# Replacements in a nanobody against a Bacillota UspA domain-containing protein

The starting design was a 125-residue nanobody (VHH) that sat against a helix end and neighbouring strands and loops of a UspA domain-containing protein from Bacillota.

Target: MIKRILVAYDDGRQAQKALEAAIEIAENTGAVIYITSAYIIPVVYQGTIASDGIYPDNTSIINYLYDNTHSYLKKILQEAADNVSQKNIPVFTEILDGSPGKMVVQFAENNQIDLISVGSHNRSAVNRFFMGSVSNYVLQHAKCLVLVAKDE

Starting design: QVQLVESGGGVVQPGRSLRLSCAASGSTSSIHIMGWYRQAPGKQRELVASIIIRSGKTNYADSVKGRFTISRDNSKNTMYLQMNSLKPEDTAVYYCYALLLTRSPSGKPSADDYWGQGTQVTVSS

A model of the two together, with the target as the first chain:
Amino acid sequence: MIKRILVAYDDGRQAQKALEAAIEIAENTGAVIYITSAYIIPVVYQGTIASDGIYPDNTSIINYLYDNTHSYLKKILQEAADNVSQKNIPVFTEILDGSPGKMVVQFAENNQIDLISVGSHNRSAVNRFFMGSVSNYVLQHAKCLVLVAKDE
Amino acid sequence: QVQLVESGGGVVQPGRSLRLSCAASGSTSSIHIMGWYRQAPGKQRELVASIIIRSGKTNYADSVKGRFTISRDNSKNTMYLQMNSLKPEDTAVYYCYALLLTRSPSGKPSADDYWGQGTQVTVSS
């Protein structure tokens, strides 16, 4: 029986399909849903984004980018969780700090996940350089069922 | 945490009926799903029937549909499995199961499995 479903989530259309599939399964099984987003802020790419000049040095800009990214992920996870809760499905959220594919697999093992639901490629604004690699990593390393949502 | 205690197993002839009971105690308000699994010798443990506590929705393995009925008594935290038209293939150890929505020692939400000790059901001539 599928009891615990993990959704690797971002703001992309395929991640939304992965969530919708998880909801449908949970409505039939009573499974709980974990919604996770992972991110890395590479030190090498801290070429600085200052929105208004509040952060006058590279350390301040790194902290701004980190906080802004985390706040954005928290927002999208909460919106997704609210949608799931409206359907009377128990839902948990977590932001994962690290390589997306590796963190998803590790979280699944640590939380005894029965099914991982992922999009065929992720379009996260933060982790664009990892597009498509999350689903491949999960398929190769996960020890549980994997569902890959495709848009085409 | 919860404790799950099964009763009602035994030896019966094919075509007869048994009713299994599972009494839950402890943190029973945290129970999200209850159900029955079974394990025949040399086989993997398999789901027989489940019930989602909040909605009352039930699920059955194809091999038992129409013969077995899961139910519960809301006032007694007791779940039942009515097993009709028993077949030799139903011979197994039957386990009561619960999925609880609790908190880990760190205070984070968790969904945890709890199992009873099992009760033997034997269907033979």
């Amino acid at each position: 029986m599928i009891k615990r479903i993990l959704v690797a989530y971002d703001d992309g259309r395929q991640a939304q399909k992965a969530l919708e599939a998880a909801i449908e399964i949970a409505e039939n099984t009573g499974a709980v849903i974990y919604i996770t987003s992972a991110y890395i802020i590479p030190v090498v790419y801290q070429g600085t984004i200052a929105s208004d000049g509040i952060y006058p040095d590279n350390t301040s800009i790194i902290n701004y980018l980190y906080d802004n990214t985390h706040s954005y992920l928290k927002k999208i996870l909460q919106e997704a969780a609210d949608n799931v809760s409206q359907k009377n499905i128990p839902v948990f959220t977590e932001i994962l700090d690290g390589s997306p594919g590796k963190m998803v697999v590790q979280f699944a093992e640590n939380n005894q996940i029965d099914l991982i639901s992922v999009g065929s490629h992720n379009r996260s604004a933060v982790n664009r350089f990892f597009m498509g690699s999350v689903s491949n990593y999960v398929l190769q390393h996960a020890k549980c069922l994997v569902l890959v949502a495709k848009d085409e | 945490q919860v404790q799950l205690v099964e009763s009602g197993g035994g030896v019966v002839q094919p075509g007869r009926s048994l009713r299994l009971s599972c009494a839950a105690s402890g943190s029973t308000s945290s129970i999200h799903i209850m159900g029955w699994y079974r394990q025949a010798p040399g086989k993997q443990r398999e789901l027989v029937a489940s019930i989602i506590i909040r909605s009352g929705k039930t699920n059955y393995a194809d091999s038992v549909k129409g013969r077995f009925t899961i139910s519960r008594d809301n006032s007694k935290n007791t779940m039942y499995l009515q097993m009709n038209s028993l077949k030799p293939e139903d011979t197994a150890v039957y386990y009561c199961y619960a999925l609880l929505l609790t908190r880990s020692p760190s205070g984070k939400p968790s969904a945890d499995d709890y199992w009873g000790q099992g009760t033997q059901v034997t269907v033979s001539s």

Numbering is sequential along each chain, without an antibody scheme. CDR1 and CDR2 gathered around target Asn28, Thr29 and Gly30. CDR3 covered target Val32, Pro90 and Phe92 and formed salt bridges with target Lys3, Arg4 and Glu94. All structures and outcomes here are computed predictions, untested by experiment.

Each variant was built on and compared with the incumbent, the best design so far.

## 1. K57R/A111E

Scoring K57R/A111E suggested far poorer binding. Binder Lys57 had rested on target Asn28, while binder Ala111 lay against target Arg4 and Val32, its backbone hydrogen-bonded to Arg4. No reliable pose emerged. Glutamate may have crowded the alanine's site, but neither replacement was isolated here.

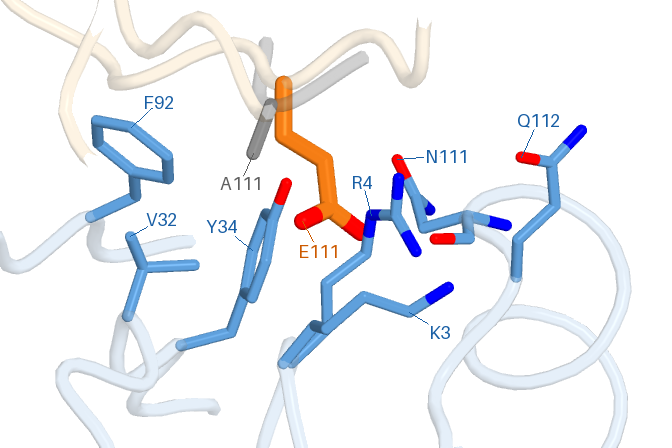
A111E overlaid on the earlier pose near target Arg4 and Val32, with the old side chain gray, the new one orange and target residues blue. These views use one predicted model apiece and draw its polar contacts as dashes; the text follows the consensus of the predictions, so the two can differ.

## 2. N59G

Think of N59G as a large predicted downgrade. In CDR2, Asn59 had hydrogen-bonded to the backbone of target Asn28. Glycine has no side chain for that bond and adds flexibility, either of which could explain why the variant could not be placed confidently.

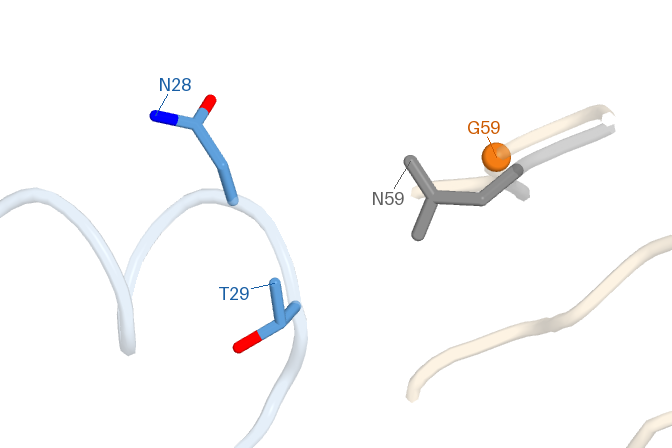
N59G beside target Asn28 and Thr29.

## 3. R54I/D113S

For this binder, R54I/D113S hindered predicted binding. Binder Arg54 had hydrogen-bonded to target Asn88, and binder Asp113 had paired with target Lys3 and Arg4. The pose changed: the isoleucine met target Tyr39, Tyr72 and Leu73, and the serine found no lasting partner. Either loss could have prompted the move.

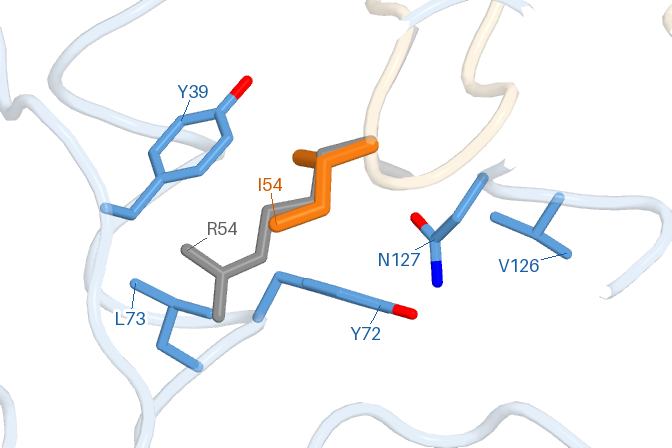
R54I near target Tyr39, Tyr72 and Leu73, with the old binder overlaid on the new pose.

## 4. H32N

With H32N present, the binder's hold was expected to loosen. This CDR1 position kept its hydrogen bond to the backbone of target Gly30 but stopped touching target Pro90, suggesting that the ring mattered. Binder Leu101 gained target Val32 and Phe92, while binder Lys108 lost its salt bridge to target Glu94 and binder Ala111 left Val32.

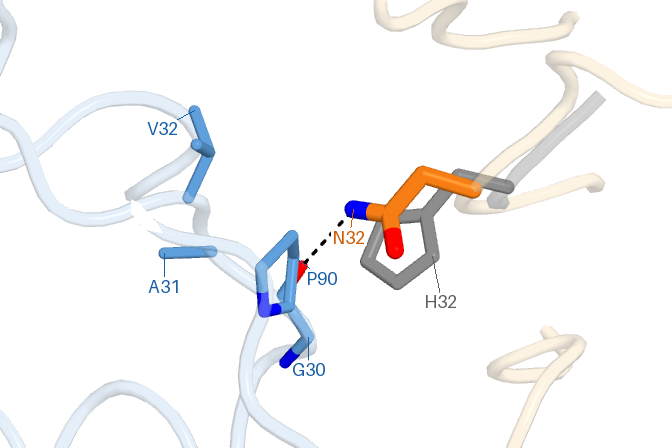
H32N beside target Gly30 and Pro90.

## 5. Y97A

Following Y97A, the nanobody was predicted to bind far less tightly. Tyr97 in CDR3 had leaned on target Lys3, and no convincing pose remained without it. Alanine was probably too short to cover the lysine's hydrocarbon stem.

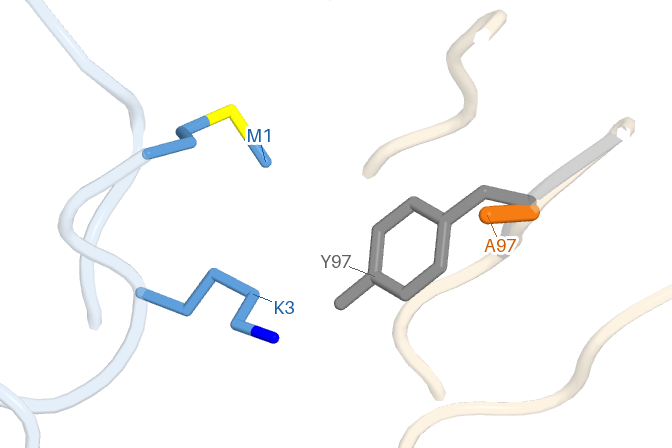
Y97A overlaid on the earlier pose near target Met1 and Lys3.

## 6. I52R/D112Q

Scoring I52R/D112Q suggested better binding, and this variant became the incumbent. Arg52 in CDR2 kept isoleucine's packing against target Thr29 and Gly30 and added hydrogen bonds to the backbone of target Glu27 and Asn28. Binder position 112 only grazed target Arg4 before and after, and binder Lys57 left target Asn28. Exposed carbonyls at a helix end suit arginine, a plausible explanation, although the replacements were not separated.

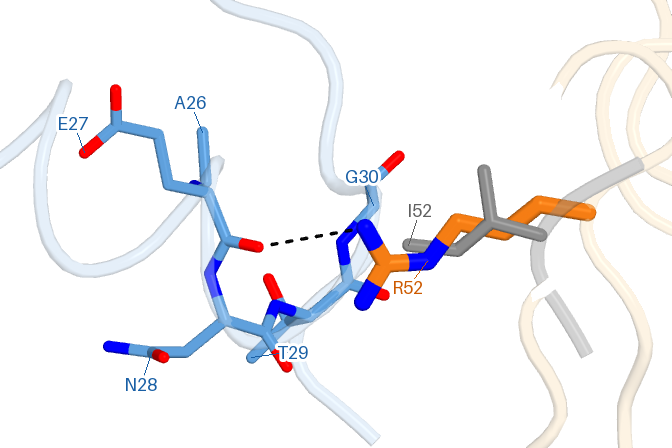
I52R beside target Glu27, Asn28, Thr29 and Gly30.

## 7. Y97R

Think of Y97R as a steep downgrade to modelled binding. The binder gave up its ring against target Lys3 and had no dependable pose. Arginine has the reach that alanine lacked, but its positive charge may have been repelled by the lysine.

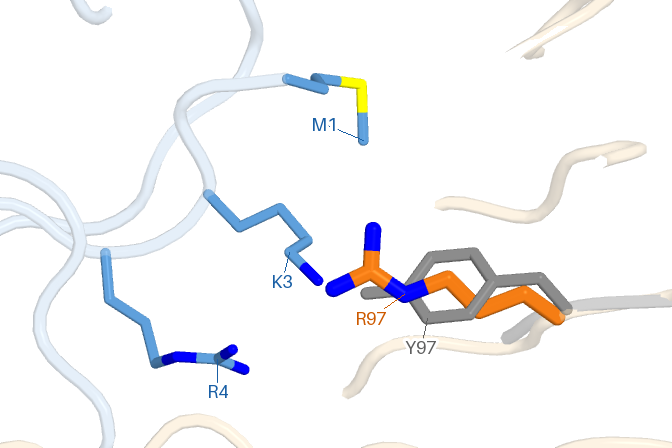
Y97R overlaid on the earlier pose near target Met1, Lys3 and Arg4.

## 8. L99I/A111P

For this binder, L99I/A111P hindered computed binding. Binder position 99 remained a marginal contact. Binder Pro111 kept alanine's packing and backbone bond to target Arg4, but lost the incumbent's backbone bond to target Tyr34, perhaps because proline lacks an amide hydrogen. Binder Lys57 and Lys108 gained contacts, while packing against target Met1 and Lys3 and binder Arg52's bond to target Asn28 were lost. Neither replacement could be singled out.

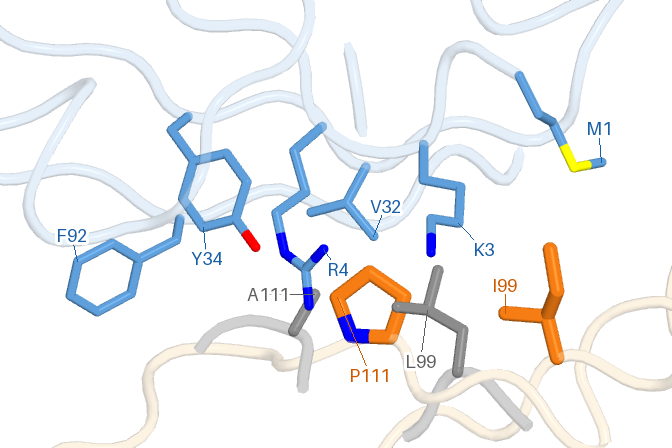
L99I/A111P near target Lys3, Arg4, Val32 and Tyr34.

## 9. L99P

With L99P present, the modelled hold loosened sharply. Binder Leu99 had only brushed target Lys3, Arg4 and Val32, so its contacts hardly explained the lack of a credible pose. Proline may have distorted the CDR3 backbone.

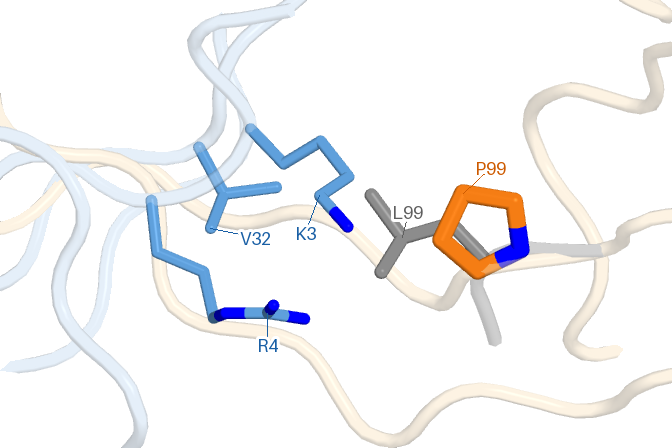
L99P overlaid on the earlier pose near target Lys3, Arg4 and Val32.

## 10. K57R

Following K57R, the nanobody was predicted to bind about as tightly as the incumbent, which was retained. Binder Lys57 had skimmed target Glu27, and arginine hydrogen-bonded to that residue's backbone without evident benefit. This pointed toward A111E as the problem in variant 1, although the background differed.

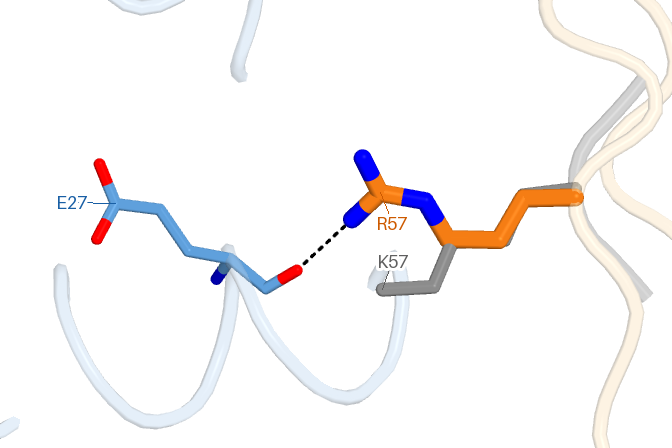
K57R beside target Glu27.

## 11. H32T

Scoring H32T suggested much poorer binding. The variant's placement was uncertain. Short, branched threonine probably could not reproduce binder His32's combination of a hydrogen bond to target Gly30 and a ring against target Pro90.

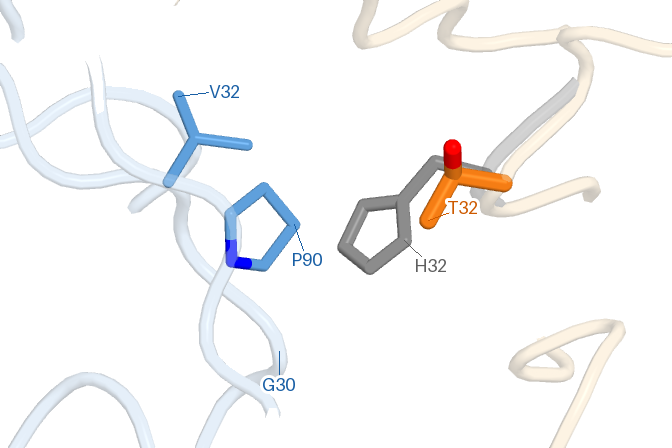
H32T overlaid on the earlier pose near target Gly30 and Pro90.

## 12. H32Y/P109Y

Think of H32Y/P109Y as a major predicted downgrade. Binder His32 had engaged target Gly30 and Pro90, and binder Pro109 had lain against target Phe92. No trustworthy pose resulted, and either tyrosine might have been too bulky.

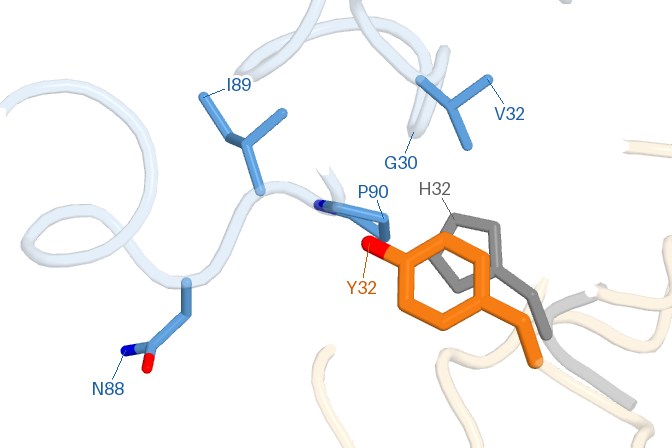
H32Y near target Gly30, Asn88 and Pro90.

## 13. S110D

For this binder, S110D severely hindered predicted binding. Ser110 in CDR3 had scarcely reached target Tyr34 and Phe92, so lost contacts offered little explanation for the unresolved pose. Placing a charge beside those aromatic rings may have been costly.

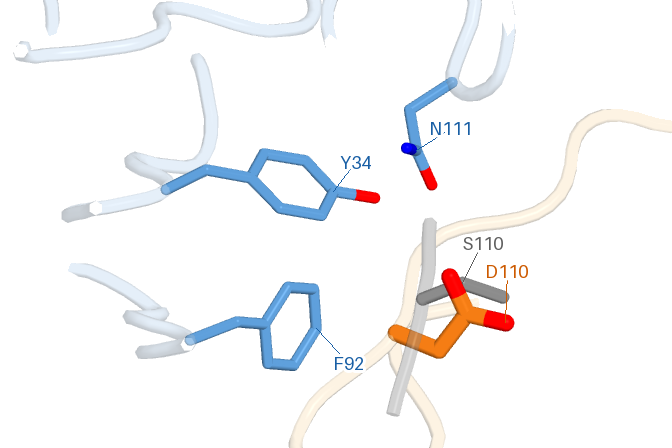
S110D overlaid on the earlier pose near target Tyr34 and Phe92.

## 14. Y97L/L101D

With Y97L/L101D present, the hold was expected to loosen greatly. Binder Tyr97 had covered target Lys3, and binder Leu101 had covered target Pro90. No clear pose survived, possibly because of the missing ring, the new charge on a nonpolar patch, or both.

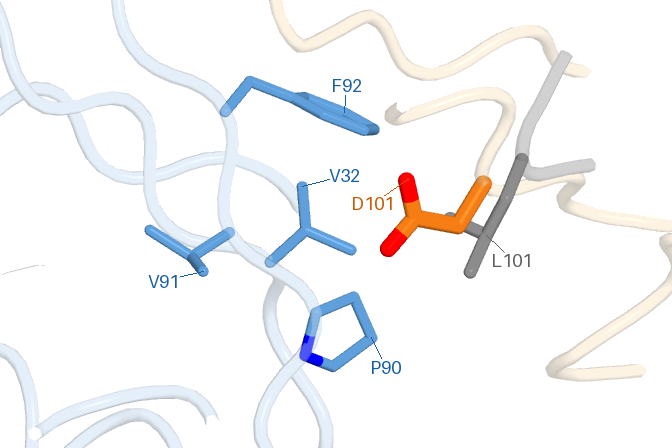
L101D overlaid on the earlier pose near target Val32, Pro90 and Phe92.

## 15. K108R

Following K108R, the nanobody was predicted to bind less tightly. Arginine at this CDR3 position preserved the salt bridge to target Glu94 but lost lysine's packing against it. Shape apparently mattered alongside charge.

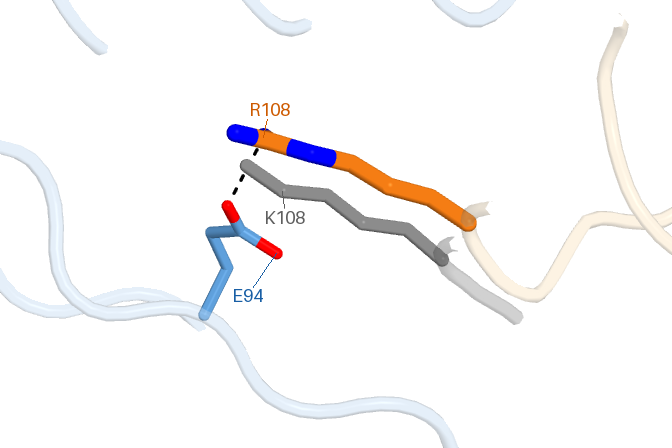
K108R beside target Glu94.

## 16. P109Y

Scoring P109Y suggested far poorer binding. Even without H32Y, it left the complex poorly defined. Binder Pro109 probably offered both a compact surface for target Phe92 and a restraint on the loop, which tyrosine could not match.

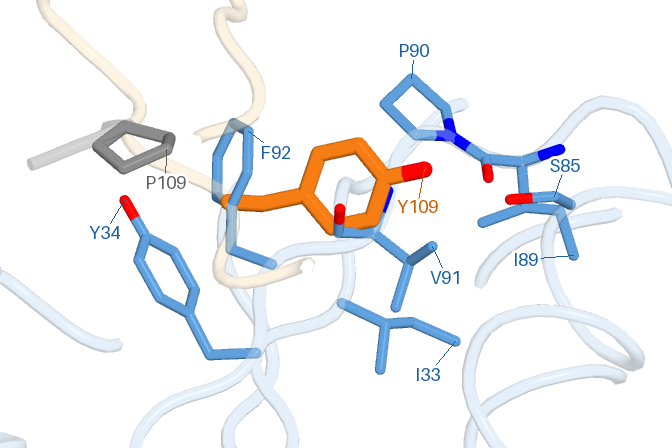
P109Y overlaid on the earlier pose near target Tyr34, Pro90 and Phe92.

## 17. P109W/A111Y

Think of P109W/A111Y as a large downgrade to computed binding. Big rings replaced small binder residues that had fitted against target Phe92, Arg4 and Val32, and no reliable pose was found. Crowding seemed likely, though each replacement's share was unknown.

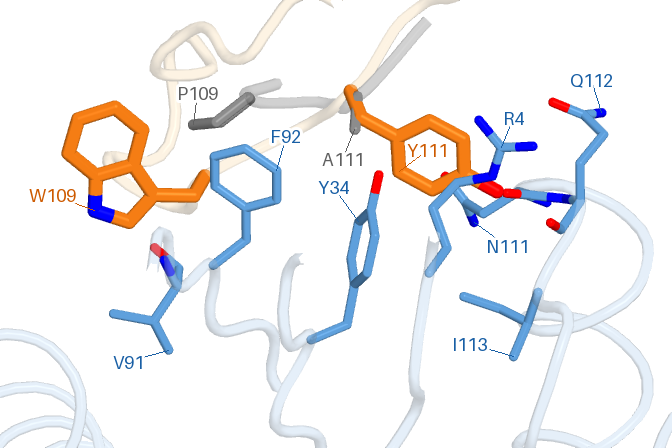
P109W/A111Y overlaid on the earlier pose near target Arg4, Tyr34 and Phe92.

## 18. Y97W

For this binder, Y97W helped predicted binding and was carried forward. Binder Trp97 kept tyrosine's contact with target Lys3 and also reached target Met1. A broader, uncharged ring plausibly suited this surface, consistent with the losses seen for alanine and arginine.

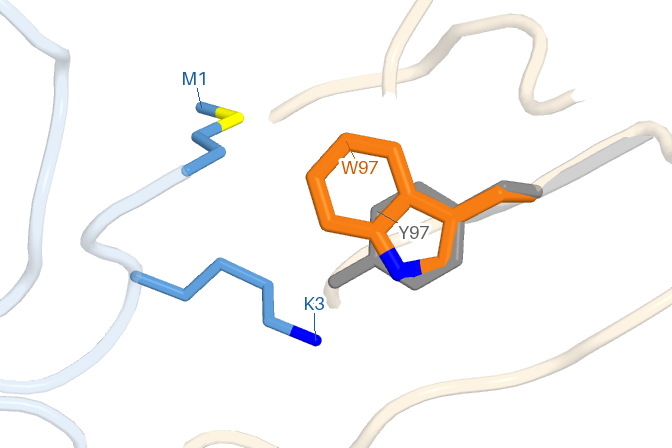
Y97W beside target Met1 and Lys3.

## The best design and what the target wants

The best design carried I52R/Y97W/D112Q. It had a confidently modelled interface and was predicted to bind far better than the start.

Final design: QVQLVESGGGVVQPGRSLRLSCAASGSTSSIHIMGWYRQAPGKQRELVASIRIRSGKTNYADSVKGRFTISRDNSKNTMYLQMNSLKPEDTAVYYCWALLLTRSPSGKPSAQDYWGQGTQVTVSS

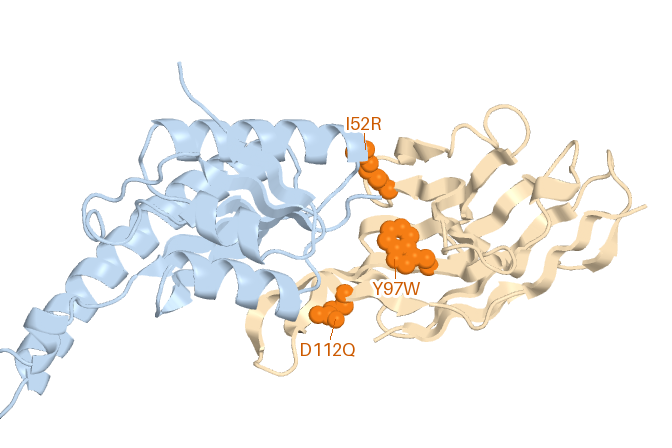
The final complex, with the target pale blue, the binder pale orange and side chains that differ from the start as orange spheres.

Around target Glu27 to Gly30, the predictions favored side chains that hydrogen-bond to backbone: binder His32, Asn59 and Arg52, the last introduced only together with D112Q. In CDR3, they favored a broad aromatic at 97 against target Met1 and Lys3, lysine at 108 against target Glu94, and proline at 109 against target Phe92. Paired replacements gave weaker support for keeping the binder's nonpolar Leu101, its small Ala111, and its acidic Asp113 opposite target Lys3 and Arg4.

The predictions disfavored replacing binder His32, removing the side chain at 59, or losing the ring at 97. They also argued against proline at 99, and against bulky or acidic replacements in the binder's 109 to 111 stretch.